Client: A lysine near the end of a helix stands out in this site, with several antibody residues reaching for its backbone. The target is a DUF2623 family protein from Enterobacteriaceae, possibly just one domain of it.

Target sequence: MKDHFGKGLMRGVELSEPCPVRMPARYCNDYTRGFVLGYCFQLEQKTGERKIAALEAGRLTRLYNLNRDIMAEFFTEYQSDRFVHYFNKGYAGG

Starting antibody Fv: VH: QVQLVQSGAEVKKTGSSVKVSCKASGYNFIDHTMHWVRQAPGQALEWMGHFTPQYNVPKYNDKFKGRVTLTVDRSMSTAYMELSSLRSEDTAMYYCKTQIGTDEYWGQGTMVTVSS VL: DIVMTQSPDSLAVSLGERATINCKSSQSLLHESIGLTRLTWYQQKPGQPPKLLIYWASKRASGVPDRFSGSGSGTDFTLTISSLQAEDVAVYYCQNSLVLPYTFGQGTKVEIK

Predicted complex (target, then binder):
């Protein structure tokens, strides 16, 4: 049994270089969702700013062609309406 | 190889300010948050704040009540910590550090001595 | 602010024997969404900056010998040196790495008995 989401999560938390422009085709949506969540948690930690993490989560969700509503639900647990606003803003490109 | 080199020791009067520099090399300075940690002689470590160059974002330990200002010079790959309204209890070793992935790198420390 | 409390304040251990340092946080250091415990251990020798030993409560940093191990979860944490060596004489600090401000414990001095 493979935990693709967990593997993606750990990769995102550990990433020390810029996010890739695209995910390799061999990575499934579970891995890529995990990666986005892990990277954005790392970003929140290193900046101390939830807004920055939320904006980037939205941007990466669009960049990696992930379902916007599913990804927004992963982040809603942490945030009020303010997080959803910044997430949608990042998804829209701006 | 990653290296953080800090400015030299300072002796200051109470009420003045000090600005400590931390020059980074061997990694992409903009991509990594710089932390500042101090240690009074014989005392525990104390986190002062951090600065994230990519987003131009400082965060501070509220204990210092706005006396700390963290800045960077991207072109020189250098971080700065300025502490104002110095008190004798600010006598300490001041360190910069950064985290790259799961590794950490520390500067050598800058001793700041505050006297009346 | 999360208060980090270490025990003991100092510890004398014979060479080759086990040293155990405890750290307690006033709040959980578990990030529930990602399952990581953001507790960090540092070693500091006289005249040197701190050195990262353990991150995420139990992961050894690069170059850290196997005799160092971290354990615990939630609010109760332990750093263990399974067989104390002369070069392990230092002060050890735990740190909250989850929530700003990233507070440290008061430190535990380890000496040769």
């Amino acid at each position: 049994m493979k935990d693709h989401f967990g593997k993606g999560l750990m990769r995102g938390v550990e990433l020390s270089e810029p996010c890739p422009v695209r995910m390799p085709a061999r990575y499934c949506n579970d891995y890529t969702r995990g990666f986005v969540l892990g990277y954005c948690f790392q970003l929140e930690q290193k900046t101390g700013e939830r807004k920055i993490a939320a904006l980037e989560a939205g941007r990466l969700t669009r960049l990696y062609n992930l379902n916007r509503d599913i990804m927004a639900e992963f982040f809603t647990e942490y945030q009020s309406d303010r997080f959803v606003h910044y997430f949608n803003k990042g998804y829209a490109g701006g | 190889q990653v290296q953080l080199v800090q400015s030299g020791a300072e002796v200051k009067k109470t009420g003045s300010s000090v600005k400590v520099s931390c020059k980074a090399s061997g990694y992409n300075f903009i991509d990594h948050t710089m932390h500042w940690v101090r240690q009074a002689p014989g005392q525990a470590l104390e986190w002062m704040g951090h600065f994230t160059p990519q987003y131009n974002v400082p965060k501070y330990n509220d204990k210092f009540k706005g006396r700390v200002t963290l800045t960077v010079d991207r072109s020189m790959s250098t971080a700065y910590m300025e502490l104002s309204s110095l008190r004798s209890e600010d006598t300490a070793m001041y360190y910069c550090k950064t985290q790259i992935g799961t590794d950490e790198y520390w500067g050598q420390g800058t001793m700041v001595t505050v006297s009346s | 602010d999360i208060v980090m409390t270490q025990s003991p304040d100092s510890l004398a251990v014979s060479l080759g024997e086990r040293a155990t340092i405890n750290c307690k946080s006033s709040q959980s250091l578990l990030h529930e969404s990602i399952g990581l415990t953001r507790l960090t251990w540092y070693q500091q020798k006289p005249g040197q900056p701190p050195k990262l030993l353990i991150y995420w409560a139990s992961k050894r940093a690069s170059g850290v010998p196997d005799r160092f191990s971290g354990s615990g979860s939630g609010t109760d944490f332990t750093l263990t040196i399974s067989s104390l060596q002369a070069e392990d004489v230092a002060v050890y600090y735990c740190q909250n790495s989850l929530v700003l401000p990233y507070t440290f414990g008061q430190g535990t001095k380890v000496e040769i008995k």

What holds them together, numbering each chain sequentially?

Consultant: All structures and binding outcomes here come from a prediction model, not from measurement. That lysine is the target's Lys46, and heavy-chain Asp31, Thr33 and Thr52 hydrogen-bond to it. The light chain covers a largely hydrophobic patch around the target's Met10, Val13 and Phe41. We compare each step with the baseline, the best design so far.

Client: What does light-chain S97M do, in CDR-L3?

Consultant: It is predicted to be neutral. Serine and methionine both only graze the target's Gln45, so the longer side chain adds nothing evident. The baseline stays.

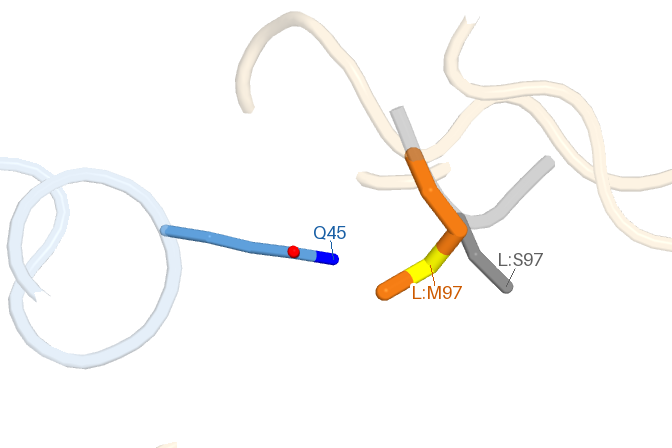
Light-chain S97M near Gln45, with the old side chain gray, the new one orange and target residues blue. Each close-up shows one of several predicted models, with close polar atoms joined by dashes; the text counts only contacts that most of the models share.

Client: And heavy-chain V57F in CDR-H2, with I100Y in CDR-H3?

Consultant: The pair is predicted to impair binding severely and is dropped. Val57 rests against the target's Glu49, and Ile100 brushes its Ser16. With both aromatics, the model finds no reliable placement. Crowding is plausible, but neither swap can be singled out.

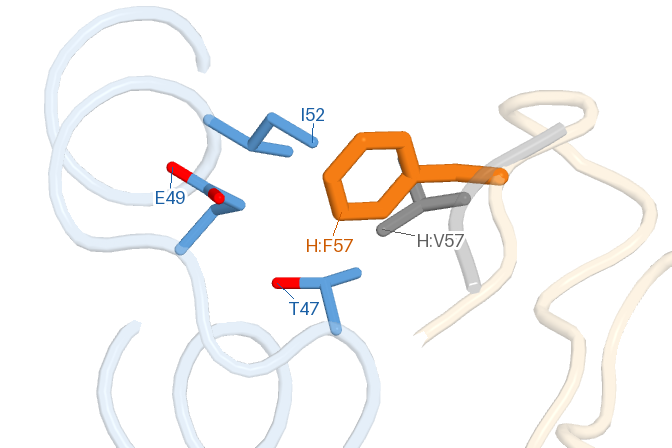
Heavy-chain V57F with target Thr47, Glu49 and Ile52.

Client: What about heavy-chain T52Q, in CDR-H2?

Consultant: That design is far less likely to bind, by the model, so threonine stays. Thr52 hydrogen-bonds to the target's Lys46 backbone and sits against Thr47. With glutamine the binding arrangement becomes uncertain, perhaps because its polar group reaches too far.

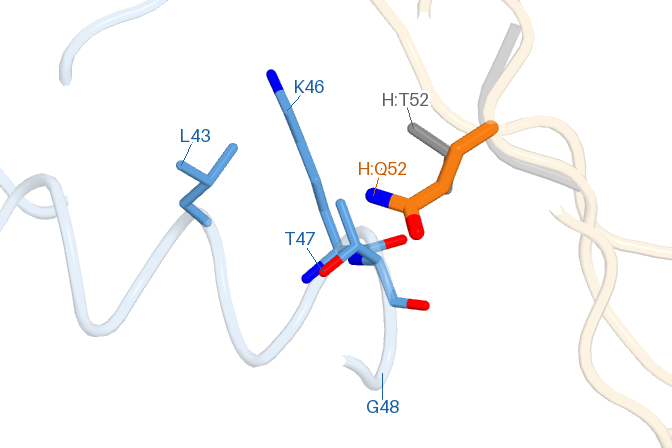
Heavy-chain T52Q, laid onto the earlier design's pose, with target Leu43, Lys46, Thr47 and Gly48.

Client: How does heavy-chain D31E fare, in CDR-H1?

Consultant: Predicted binding is essentially unchanged. The hydrogen bond to the target's Lys46 uses this residue's backbone, so it survives. Glutamate adds contact with the target's Pro18, while heavy-chain His32 loses contact with Ser16. The swap is not kept.

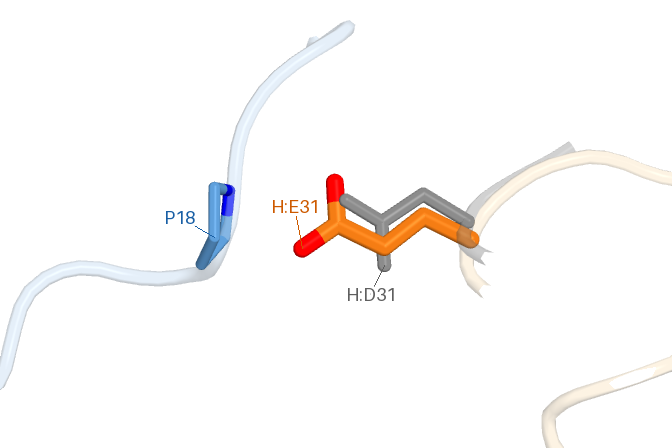
Heavy-chain D31E beside target Pro18.

Client: Suppose we combine heavy-chain T52I with light-chain L100R, in CDR-L3?

Consultant: Together they are predicted to be strongly deleterious, and we keep neither. Isoleucine removes the hydroxyl that suits the target's Lys46 backbone, and arginine adds charge where leucine skims its Gly48. The complex cannot be modelled reliably, and this step cannot apportion blame.

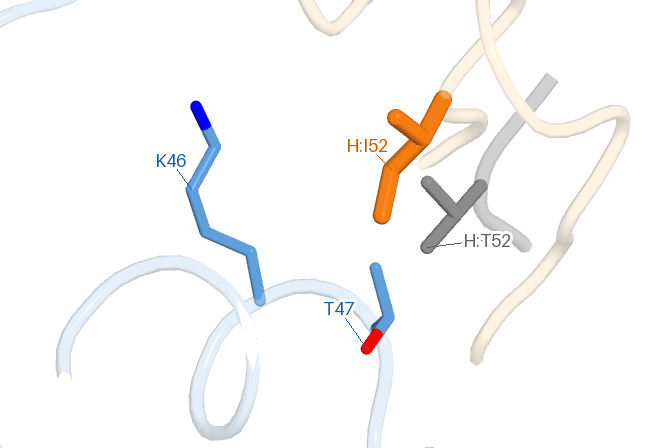
Heavy-chain T52I with target Lys46 and Thr47.

Client: What happens with heavy-chain T33N, in CDR-H1?

Consultant: It is predicted to impair binding greatly and is set aside. Thr33 lies against the target's Lys46 and hydrogen-bonds to its backbone. Asparagine can donate hydrogen bonds too, yet no dependable arrangement emerges, suggesting that polarity alone is insufficient.

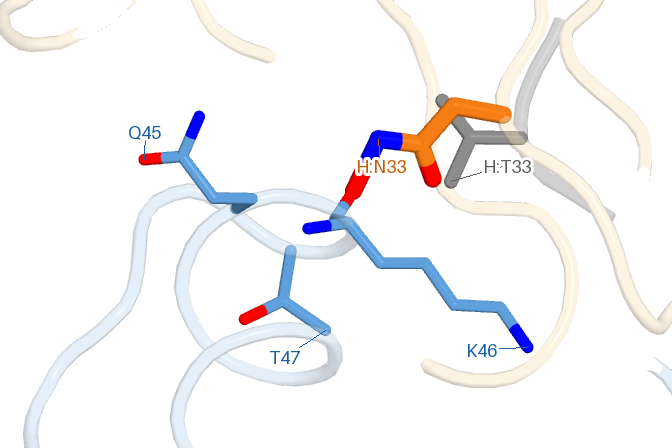
Heavy-chain T33N with target Gln45, Lys46 and Thr47.

Client: And heavy-chain T33I?

Consultant: By the model, this too is much less likely to bind, so Thr33 remains. Isoleucine keeps threonine's branching but lacks its hydroxyl, and the placement is again uncertain. Both results suggest that the target's Lys46 needs a compact partner with a precisely placed donor.

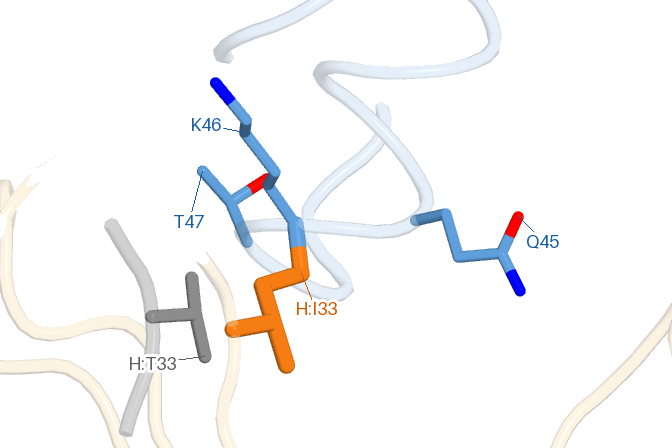
Heavy-chain T33I with target Gln45, Lys46 and Thr47.

Client: What does heavy-chain G101D bring to CDR-H3?

Consultant: It is predicted to improve binding and becomes the baseline. Glycine hardly reaches the target's Glu14 and Ser16, whereas aspartate hydrogen-bonds with both the backbone and side chain of Ser16. Heavy-chain His50 also gains contact with the target's Thr47. These gains apparently outweigh placing a negative charge near the target's Glu17.

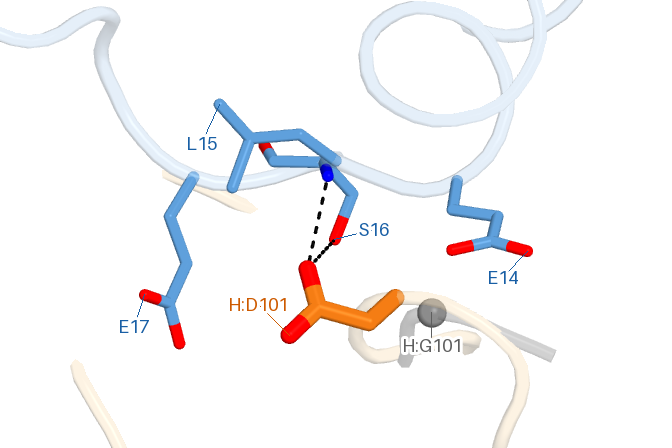
Heavy-chain G101D with target Glu14, Leu15, Ser16 and Glu17.

Client: On that baseline, what about heavy-chain T52I alone?

Consultant: The swap is predicted to be highly deleterious even by itself, and is discarded. No trustworthy placement replaces threonine's contacts with the target's Lys46 and Thr47. Taken with the glutamine result, this suggests that both small size and the hydroxyl matter.

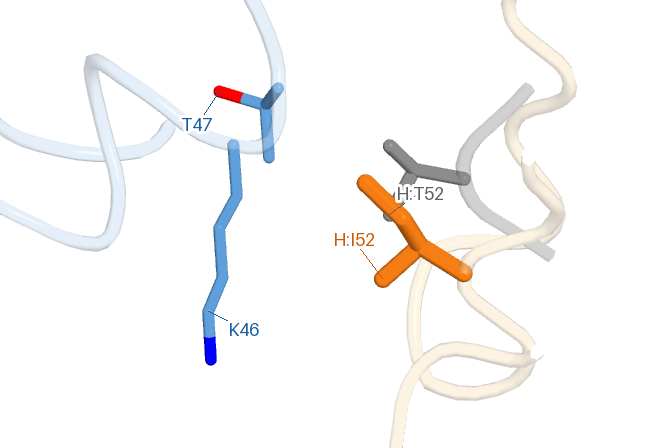
Heavy-chain T52I beside target Lys46 and Thr47.

Client: How about heavy-chain H50P, in CDR-H2?

Consultant: Binding becomes far less likely, by the model, so we keep histidine. His50 leans on the target's Thr47, while the proline design has no well-defined position on the target. Proline may remove that support and distort the strand leading into the loop.

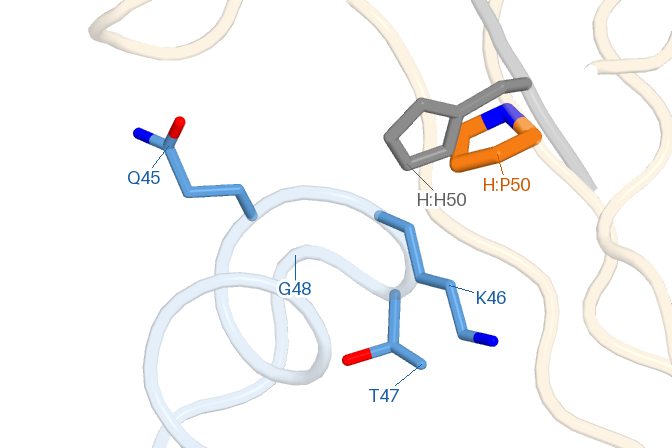
Heavy-chain H50P with target Gln45, Lys46, Thr47 and Gly48.

Client: And heavy-chain Y55W, in the same loop?

Consultant: It is predicted to impair binding sharply, and Tyr55 stays. Tryptophan touches the same target residues as tyrosine, Leu43, Thr47 and Ile52, though heavy-chain His50 loses contact with Thr47. The larger ring may shift the fit, but the contacts do not explain so large a drop.

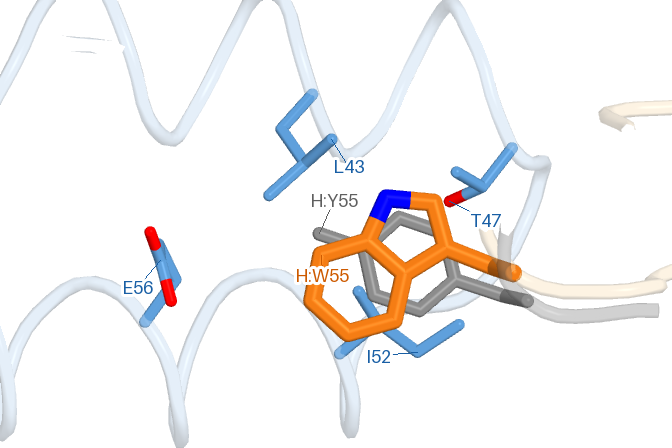
Heavy-chain Y55W with target Leu43, Thr47, Ile52 and Glu56.

Client: What follows from light-chain W56S, in CDR-L2?

Consultant: This swap is predicted to be deleterious and is not kept. Tryptophan covers the target's Met10, Val13 and Glu14, while serine makes no lasting contact. Light-chain Leu36 and Lys59 gain contact with Met10, and light-chain Tyr55 hydrogen-bonds to Glu14, but they apparently cannot replace the broad ring.

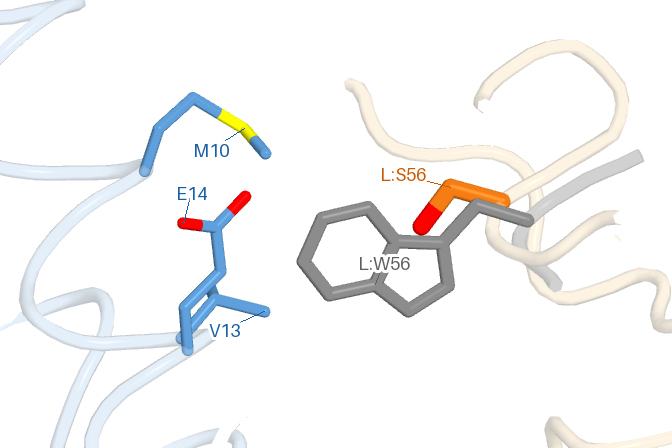
Light-chain W56S with target Met10, Val13 and Glu14.

Client: What about light-chain Y102L, in CDR-L3?

Consultant: The design is less likely to bind, by the model, so the baseline holds. Tyrosine hydrogen-bonds to the backbone of the target's Gln45. Leucine, shorter and without a hydroxyl, loses steady contact, which probably explains the decline. Heavy-chain Val57 also parts from the target's Glu49.

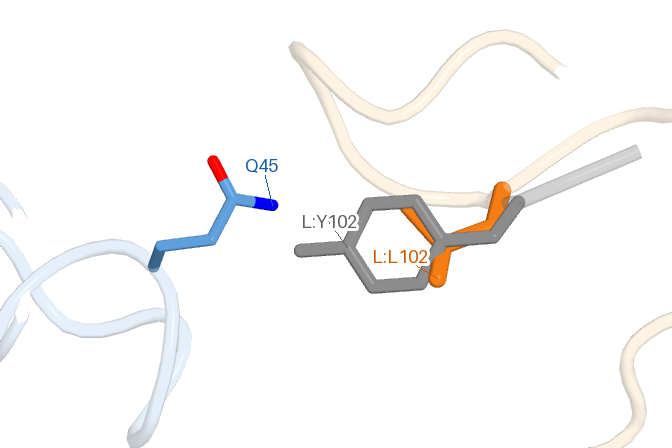
Light-chain Y102L near target Gln45.

Client: And light-chain R38M, in CDR-L1?

Consultant: It is predicted to make no real difference, and arginine stays. In this baseline Arg38 only grazes the target's Gln45, while methionine settles against Phe41. The positive charge seems dispensable, and the hydrophobic contact brings no clear gain.

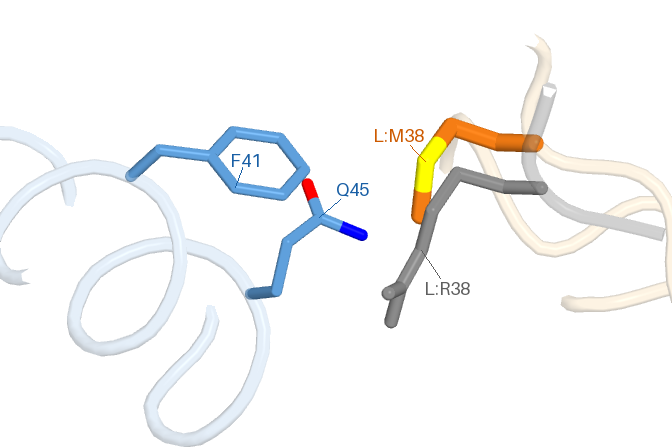
Light-chain R38M with target Phe41 and Gln45.

Client: What do heavy-chain D31N and D101N do together?

Consultant: They are predicted to be beneficial, and both enter the baseline. Asn31 keeps aspartate's contacts with the target's Pro18 and Lys46. Asn101 preserves the hydrogen bonds to Ser16 without a negative charge beside Glu17, and light-chain Leu36 gains contact with the target's Met10. Relieved repulsion is a plausible reason, though neither swap is assessed alone.

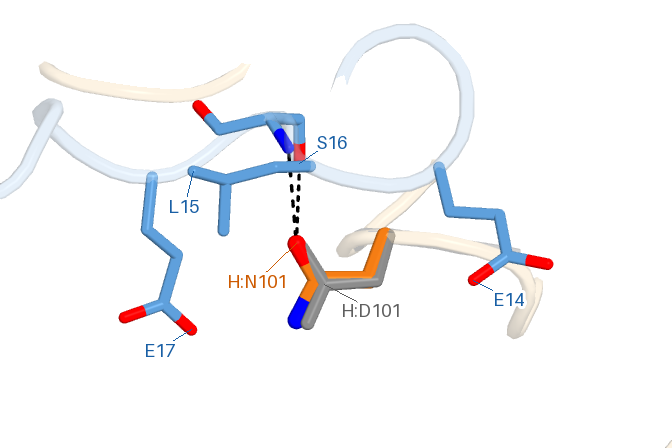
Heavy-chain D101N with target Glu14, Leu15, Ser16 and Glu17.

Client: How does heavy-chain H50Y compare?

Consultant: It is predicted to impair binding heavily, so His50 remains. Tyrosine keeps contact with the target's Thr47, adds Lys46, and hydrogen-bonds to the backbones of Gln45 and Gly48. However, heavy-chain Thr33 no longer rests against Lys46, and light-chain Arg38 leaves Gln45. The bigger ring may displace its neighbors, so new contacts need not mean a better fit.

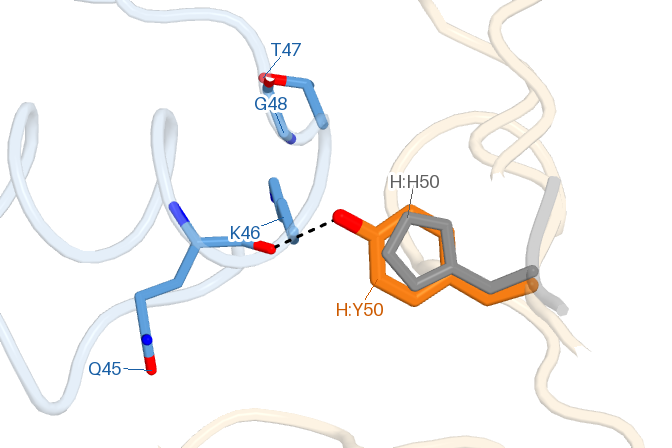
Heavy-chain H50Y with target Gln45, Lys46, Thr47 and Gly48.

Client: And heavy-chain H32Q, in CDR-H1?

Consultant: That design is more likely to bind, by the model, and becomes the baseline. Glutamine keeps histidine's hydrogen bond and close contact with the target's Ser16 but gives up contact with Glu17. These contacts do not account for the gain.

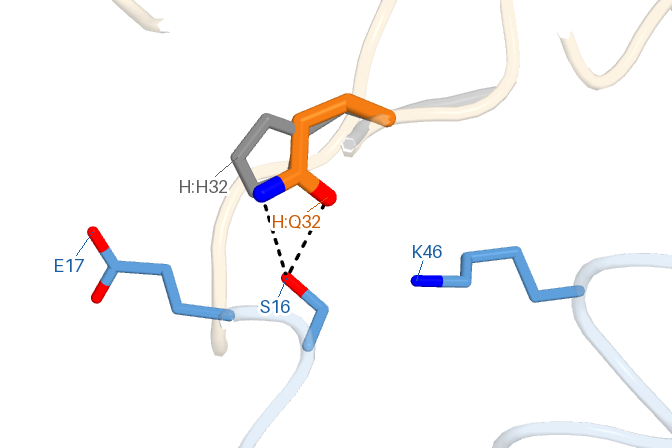
Heavy-chain H32Q with target Ser16, Glu17 and Lys46.

Client: Which design comes out best overall?

Consultant: The one carrying heavy-chain D31N, H32Q and G101N, with the light chain unchanged. It is far more likely to bind than the start, by the model, and its interface is predicted with confidence.

Final antibody Fv: VH: QVQLVQSGAEVKKTGSSVKVSCKASGYNFINQTMHWVRQAPGQALEWMGHFTPQYNVPKYNDKFKGRVTLTVDRSMSTAYMELSSLRSEDTAMYYCKTQINTDEYWGQGTMVTVSS VL: DIVMTQSPDSLAVSLGERATINCKSSQSLLHESIGLTRLTWYQQKPGQPPKLLIYWASKRASGVPDRFSGSGSGTDFTLTISSLQAEDVAVYYCQNSLVLPYTFGQGTKVEIK

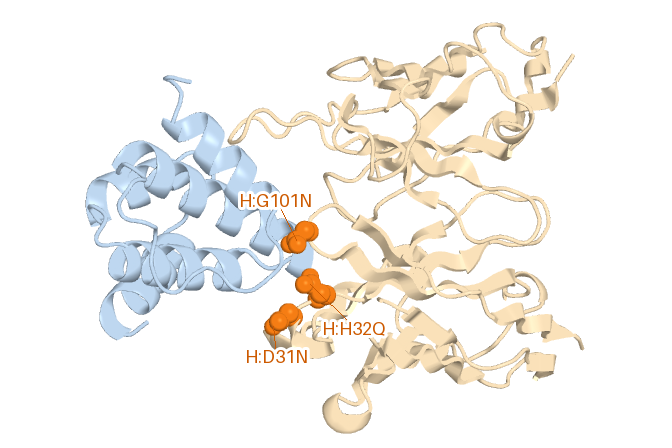
The whole final complex, with the target pale blue, the binder pale orange and side chains that differ from the start as orange spheres.

Client: So what does this target want from a binder?

Consultant: The predictions favor a close fit around the target's Lys46 and Thr47: compact, hydroxyl-bearing threonines at heavy-chain 33 and 52, histidine at 50 and tyrosine at 55. Along the target's Ser16 to Pro18 loop, they favor uncharged amides at heavy-chain 31, 32 and 101, with 32 and 101 hydrogen-bonding to Ser16. On the light chain, they favor Trp56's broad ring over the target's Met10 and Val13, and Tyr102's reach to its Gln45 backbone. Methionine at light-chain 38 or 97 offers no predicted gain.

The predictions argue against replacing either threonine, enlarging the rings at heavy-chain 50 or 55, putting proline at 50, or shrinking those light-chain aromatics. More tentatively, they favor keeping negative charge away from the target's Glu17.